# Reshaping a minibinder against a phage baseplate protein

The target was a phage baseplate protein, or possibly one domain of it. Its site centred on a helical surface of mixed nonpolar and polar side chains, bordered by a strand and loops.

Target sequence: MIAINQDTGLTVTGIDALTCRIKRVLTTQVTSRIKRRTFGNRAVDRLGKNQSPAEAMIIQNLSIEALTNEQNGLTGLTVSQCQAVATATGFAVAVVGSWQGEQVTTSVPL

Starting minibinder, 82 residues: MKVFVFMFESKDGSELLNVIVKVSESVSESDVEKIKKELKKEFPDYPEVEFIFLTVLSEKGLNQMIKVFKSMGNVREYIINV

Folding the sequences together gives this model.
């Protein structure tokens, strides 16, 4: 798996590339007017609302959908945990899973 | 397969319940209100229901999603033929 690190601009491979792709998927607003019509996470549209437990569950559910959606290209990722955590400015999504026998753990501020 | 995900909330807001509804390919988001009406009959202790999303998943993808939901809270699987 190959990706470009959003912070460095460098090409990354393997588990680091997967992590970069997870971050891109979770933080990209889904839009119908661009070539990848279903790419991204519908949870982005809900940011700026209240930070209630109900809203956290909705963010979590939409993020689970994004991580399992074939259009998002996270091939081989098995998600075992996905939790939305309220932060001072919104939400972060904590993801635990496995890819090619390796554990993946990342937290993605939305 | 095509699934709806709904979130139910108890009357006092203290409990959240995720309900996954497997539907036929002919069912669409235009059927959401019909499905909500039927689901409310099944979960009388949870009068508040919100439609979250409709998606298409492989069986492996659905099993993965259910596993994650069960790790985070109550999940019930409910099948509607429409």
């Amino acid at each position: 798996m190959i990706a470009i690190n959003q912070d460095t601009g460098l090409t990354v491979t393997g588990i680091d590339a997967l992590t970069c792709r997870i971050k891109r998927v979770l933080t990209t607003q889904v839009t119908s007017r661009i070539k990848r019509r279903t790419f991204g996470n519908r949870a982005v549209d809900r940011l700026g609302k209240n930070q209630s437990p109900a809203e956290a569950m909705i963010i979590q559910n939409l993020s689970i959908e994004a991580l399992t959606n074939e259009q998002n290209g996270l091939t081989g990722l098995t998600v075992s945990q996905c939790q939305a955590v309220a932060t001072a400015t919104g939400f972060a999504v904590a993801v635990v899973g496995s890819w090619q026998g390796e554990q993946v753990t990342t937290s993605v501020p939305l | 397969m095509k699934v709806f995900v709904f979130m139910f909330e108890s009357k006092d807001g203290s409990e959240l319940l995720n309900v996954i509804v497997k539907v036929s390919e002919s069912v669409s988001e235009s059927d959401v209100e019909k499905i909500k009406k039927e689901l409310k009959k099944e979960f009388p202790d949870y009068p508040e229901v919100e439609f979250i999303f409709l998606t298409v998943l492989s069986e492996k993808g659905l099993n993965q999603m259910i596993k994650v939901f069960k790790s985070m809270g109550n999940v019930r699987e409910y099948i509607i033929n429409v």

All structures and binding changes described here were predicted by computer, and none was measured. Each mutant was built on the running best and compared with it, and its substitutions were carried forward only where stated.

## The binder's sheet and second helix

The first mutant combined Met7Glu and Phe8Leu in strand 1. Met7 had rested against target Ala54, Met57 and Ile58, while Phe8 had no steady partner. The pair appeared to impair predicted binding. No reliable pose emerged, perhaps because a charge had entered a nonpolar patch.

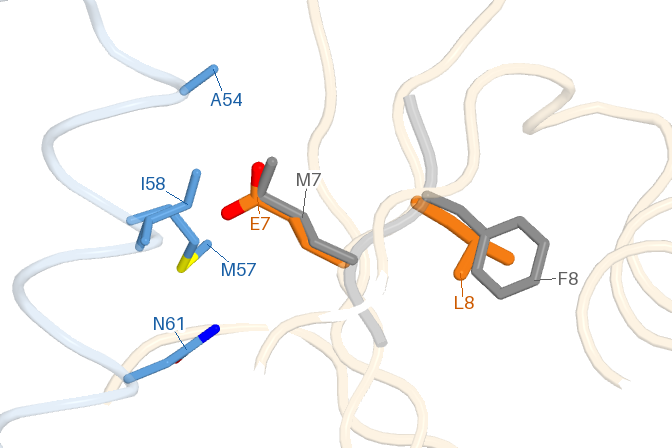
Met7Glu and Phe8Leu, with old side chains gray, new ones orange, and target Ala54, Met57, Ile58 and Asn61 blue. Each close-up shows one of several predicted models, with close polar atoms joined by dashes; a bond that most other predictions lack is treated as absent in the text.

Val68Glu and Ser71Gln altered helix 2, where Val68 had covered target Ile64 and Val79 through Cys82, and Ser71 had grazed target Ser80. With this variant adopted, the binder was predicted to bind far more loosely. Its placement became uncertain; burying glutamate was a plausible cause.

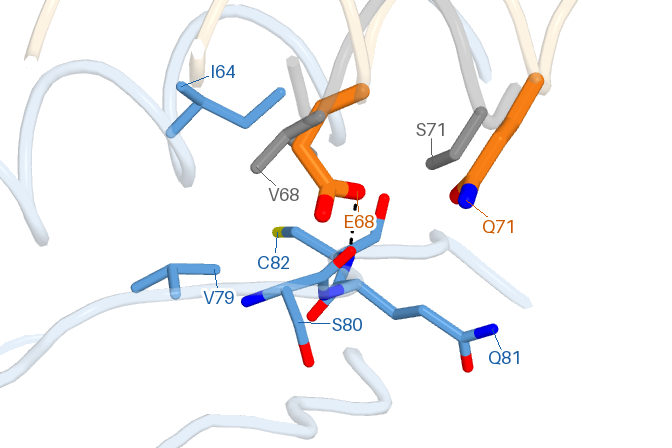
Val68Glu and Ser71Gln with target Ile64 and Val79 through Cys82.

Asn18Gly came with Glu50Pro. In strand 2, Asn18 had touched target Met57 and hydrogen-bonded to target Asn61; in strand 3, Glu50 had formed a salt bridge with target Arg46. Owing to these substitutions, the modelled complex weakened. It had no dependable pose, possibly because glycine and proline both remove polar groups and tend to destabilize strands.

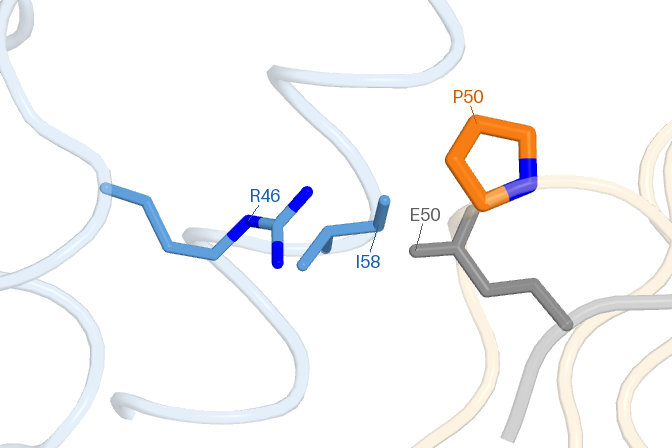
Glu50Pro, overlaid on the earlier design's pose, with target Arg46 and Ile58.

## Along the binder's third strand

Leu54Glu and Leu57Arg replaced two strand 3 leucines, the first without a steady contact, the second just brushing target Thr68. With both installed, the model indicated a far superior binder, which became the running best. Glu54 made a backbone hydrogen bond to target Arg42. Arg57 formed a salt bridge with target Glu65, hydrogen-bonded to target Thr68 and to the backbone of both, and lay against target Thr68 and Asn69. Arginine's reach and multiple donors probably suited this polar patch, although neither substitution was tested alone.

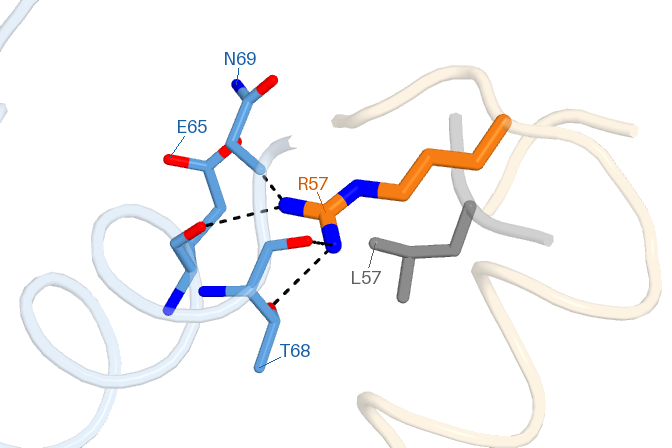
Leu57Arg with target Glu65, Thr68 and Asn69.

Ile52Ser and Arg57Ala changed that arginine and an isoleucine lying against target Ile58 and Leu62. This mutant was computed to bind more weakly than the running best. Ser52 hydrogen-bonded to target Asn61, and Ala57 held no steady contact. New hydrogen bonds from binder Thr55 and Ser58 apparently could not replace the lost packing and arginine network.

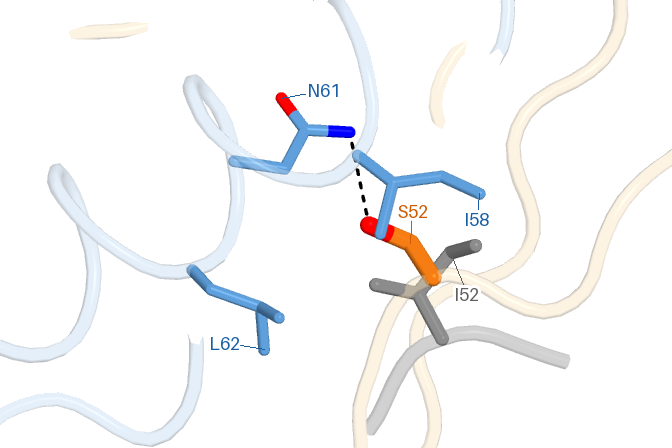
Ile52Ser with target Ile58, Asn61 and Leu62.

Glu50Asp and Ile52Leu altered the same isoleucine and the partner of target Arg46. Together they appeared to reduce predicted binding. Asp50 lost the salt bridge, probably for lack of reach, and Leu52 touched target Ile58 and Asn61 but left Leu62. Length and branching seemed to matter even with the chemistry conserved.

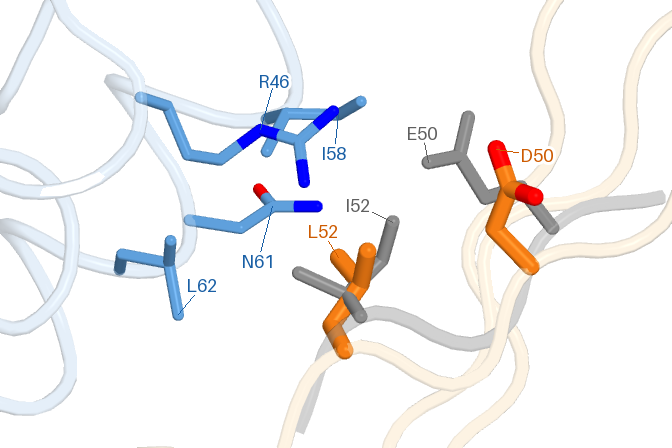
Ile52Leu and Glu50Asp with target Arg46, Ile58, Asn61 and Leu62.

Glu54Phe was paired with Ser71Lys. Glu54 had bonded to target Arg42, and Ser71 by now hydrogen-bonded to the backbone of target Ser80. Once these were in place, the modelled binder held on far more loosely. Both bonds vanished, Phe54 leaned on target Glu65, and Lys71 only skimmed target Ser80. Binder Met7 and Phe53 also lost contacts, suggesting that the bulkier residues disturbed the wider fit.

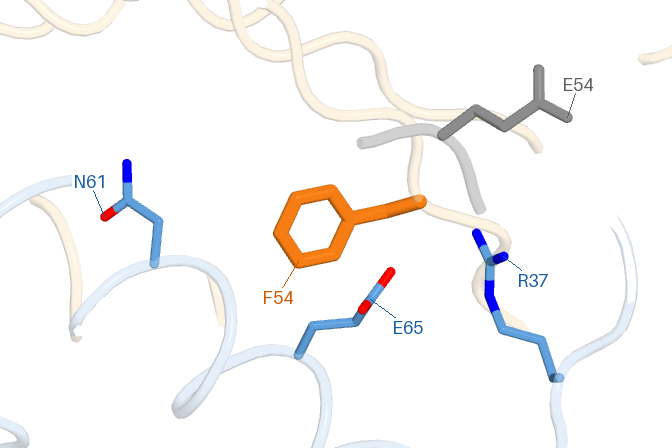
Glu54Phe with target Arg37, Asn61 and Glu65.

Val56Glu, in strand 3, and Val82Leu, at the binder's C-terminus, replaced residues with no steady target contact. Owing to this pair, the predicted complex strengthened, and the mutant became the running best. Neither new residue engaged the target, so the contacts did not explain the gain.

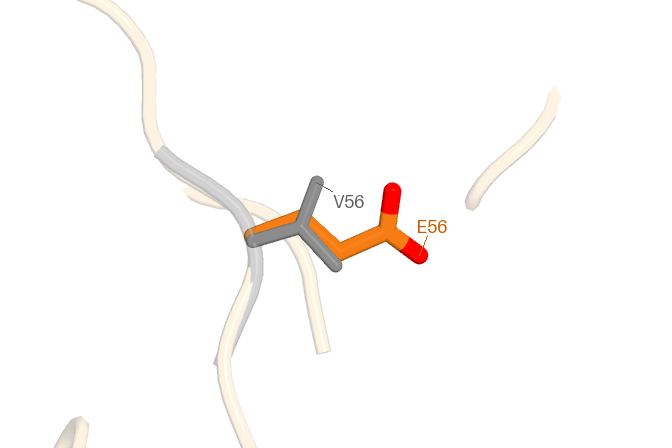
Val56Glu, with no target residue near enough to be drawn.

Glu29Tyr came with Ile52Lys. In helix 1, Glu29 now formed a salt bridge with target Lys35, while Ile52 still met target Ile58 and Leu62. With these installed, the binder was expected to be far inferior. Tyr29 found no partner, Lys52 kept only target Ile58, and binder Glu50 lost its salt bridge. Broken ion pairs and a charge beside nonpolar residues may both have contributed.

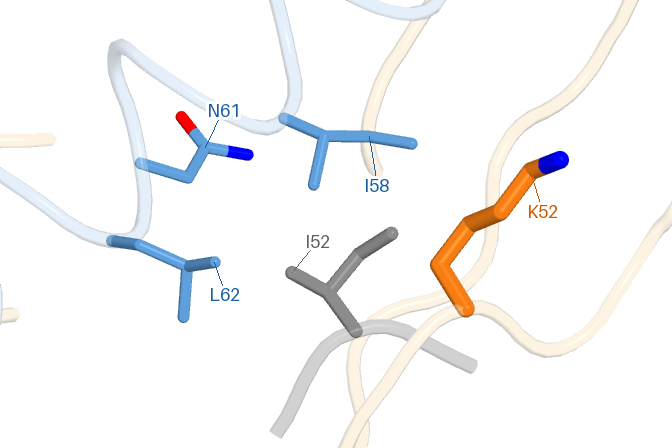
Ile52Lys with target Ile58, Asn61 and Leu62.

Glu29Asp and Arg57Glu changed the salt-bridge partners of target Lys35 and Glu65, respectively. Predicted binding was weaker than in the running best. Asp29 lost its bridge, while Glu57 still touched target Asn69 but sat near target Glu65 and Glu70, which likely repelled it.

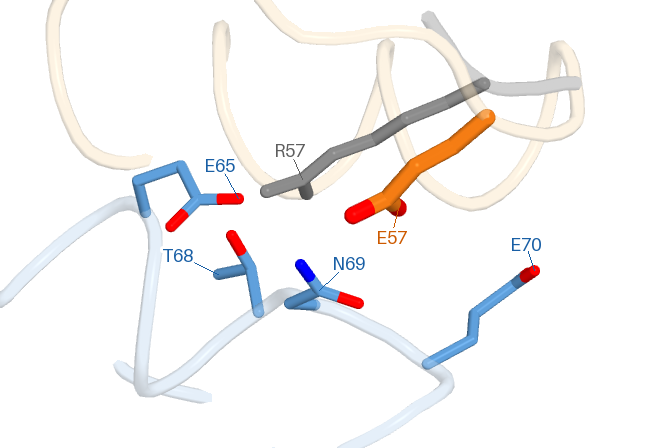
Arg57Glu with target Glu65, Thr68, Asn69 and Glu70.

## Around the target's Asn61, Ile64 and Glu65

Phe69Leu and Ser71Gln lay in helix 2, where Phe69 had contacted target Asn61 and Ile64, and Ser71 the backbone of target Ser80. They appeared to leave predicted binding about the same, and the running best was retained. Leu69 kept both partners, while Gln71 lost the hydrogen bond. Neither the ring nor that bond seemed essential, though new contacts from binder Ile52 and Met72 may have compensated.

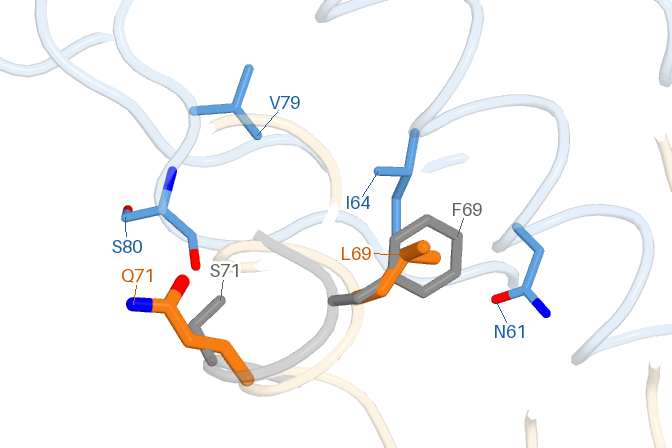
Phe69Leu and Ser71Gln with target Asn61, Ile64, Val79 and Ser80.

Phe53Thr and Glu56Ser followed in strand 3. Phe53 had spanned target Asn61, Leu62 and Glu65; Glu56 had no steady partner. With this variant, the computed binding was looser. Thr53 reached only target Glu65, Ser56 grazed target Glu70 and Gln71, and the pose shifted. The broad ring may have helped seat the sheet.

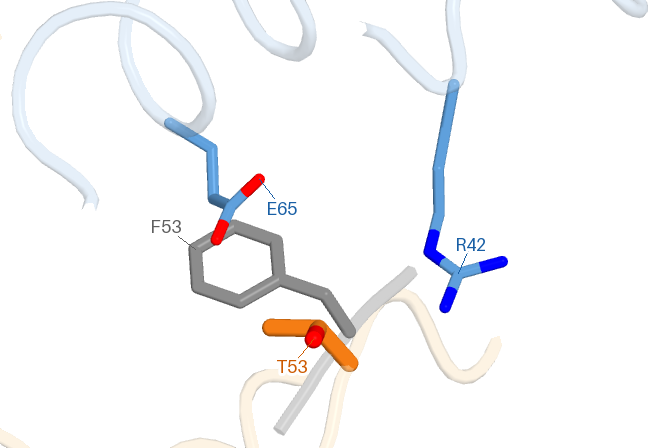
Phe53Thr, with the old binder overlaid on the new pose, and target Arg42 and Glu65.

Glu29Gln and Val68Tyr replaced the partner of target Lys35 and a valine resting on target Ile64 and Val79. Owing to the pair, the modelled complex weakened greatly. Gln29 made no salt bridge. Tyr68 kept the valine's partners, added target Thr68 and Thr78, and hydrogen-bonded to the backbone of target Val79. However, binder Ser71 and Met72 lost contacts with the target strand, so the ring possibly crowded its neighbours away.

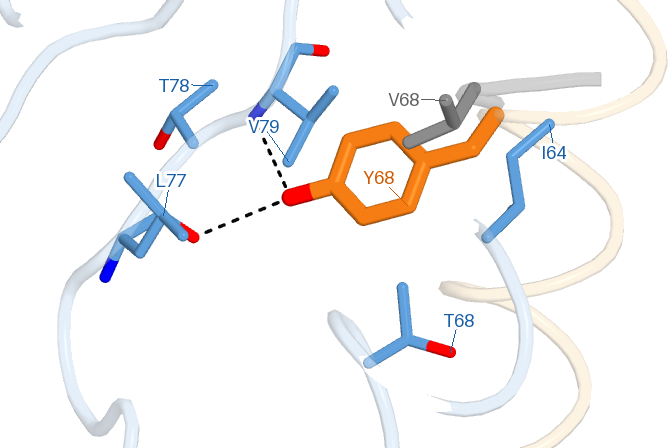
Val68Tyr with target Ile64, Thr68, Leu77, Thr78 and Val79.

Thr55Asp accompanied Phe69Leu. In strand 3, Thr55 had lightly touched target Glu65, while Phe69 had met target Asn61 and Ile64. With both installed, the prediction was an inferior binder. Leu69 again kept its partners, but Asp55 brought a negative charge beside target Glu65. Since Leu69 had been tolerated earlier, repulsion was the likelier cause.

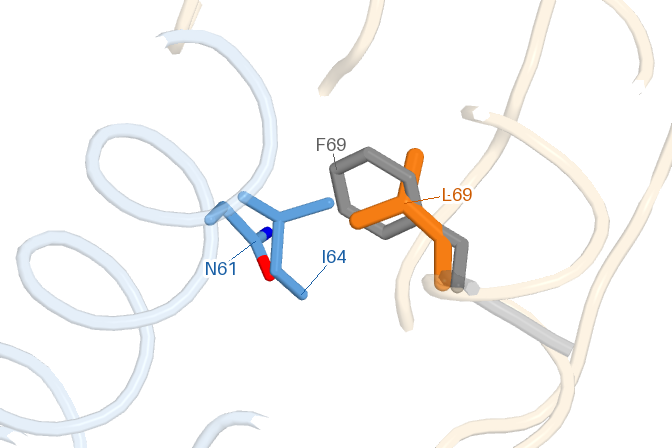
Phe69Leu with target Asn61 and Ile64.

Met7Leu was joined by Met65Arg in helix 2. Met7 had covered target Ala54, Met57 and Ile58, and Met65 had touched target Thr68. This mutant was computed to bind far more weakly than the running best. Leu7 kept the same partners, while Arg65 hydrogen-bonded to target Asn61 and formed a salt bridge with target Glu65. Binder Arg57 lost part of its network, suggesting that the arginines competed.

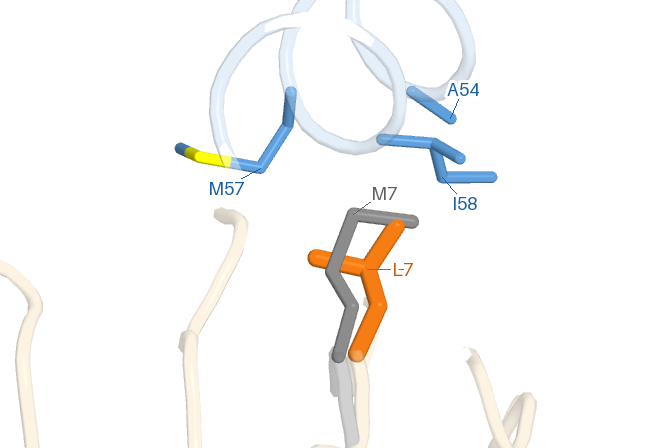
Met7Leu with target Ala54, Met57 and Ile58.

Glu50Ile and Phe69Glu replaced the partner of target Arg46 and the ring over target Asn61 and Ile64. They appeared to impair modelled binding. Ile50 met target Ile58, Glu69 retained only target Ile64, and the pose shifted, undoing the packing of binder Ile52. Losing a salt bridge and setting a charge against a nonpolar residue were both plausible costs.

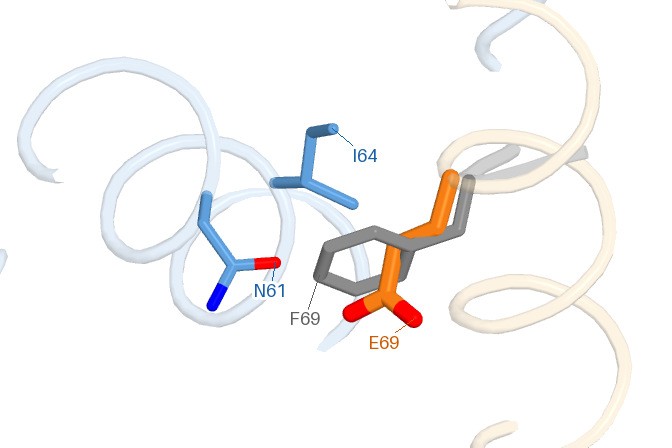
Phe69Glu with target Asn61 and Ile64.

## The whole interface

The overall best design carried Leu54Glu, Val56Glu, Leu57Arg and Val82Leu. It had a confidently modelled interface and was predicted to bind far better than the start.

Final sequence: MKVFVFMFESKDGSELLNVIVKVSESVSESDVEKIKKELKKEFPDYPEVEFIFETERSEKGLNQMIKVFKSMGNVREYIINL

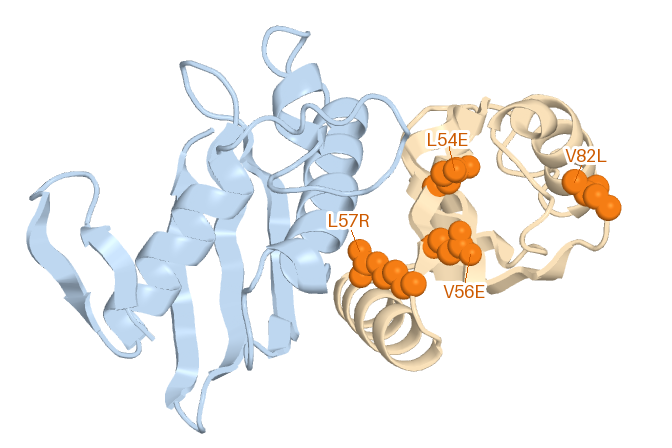
The final complex, with the target pale blue, the binder pale orange, and side chains that differ from the start as orange spheres.

Because substitutions came in pairs, preferences at single positions remained inferences. The predictions favored a nonpolar centre: binder Met7, Leu16, Ile52 and Phe53 along the target helix from Ala54 to Glu65, a compact valine at binder position 68, and phenylalanine or leucine at 69 over target Ile64. Binder Met65 and Met72 extended that packing.

Around this centre, they favored long, complementary charges: binder Arg57 at target Glu65, binder Glu50 at target Arg46, and binder Glu29 at target Lys35. Binder Asn18, Glu54 and Ser71 added hydrogen bonds. They disfavored charges on the nonpolar patches, shortened salt-bridge partners, acids at binder positions 55 and 57, aromatic rings at 54 and 68, and a second arginine at 65, whose new contacts came at the expense of existing ones.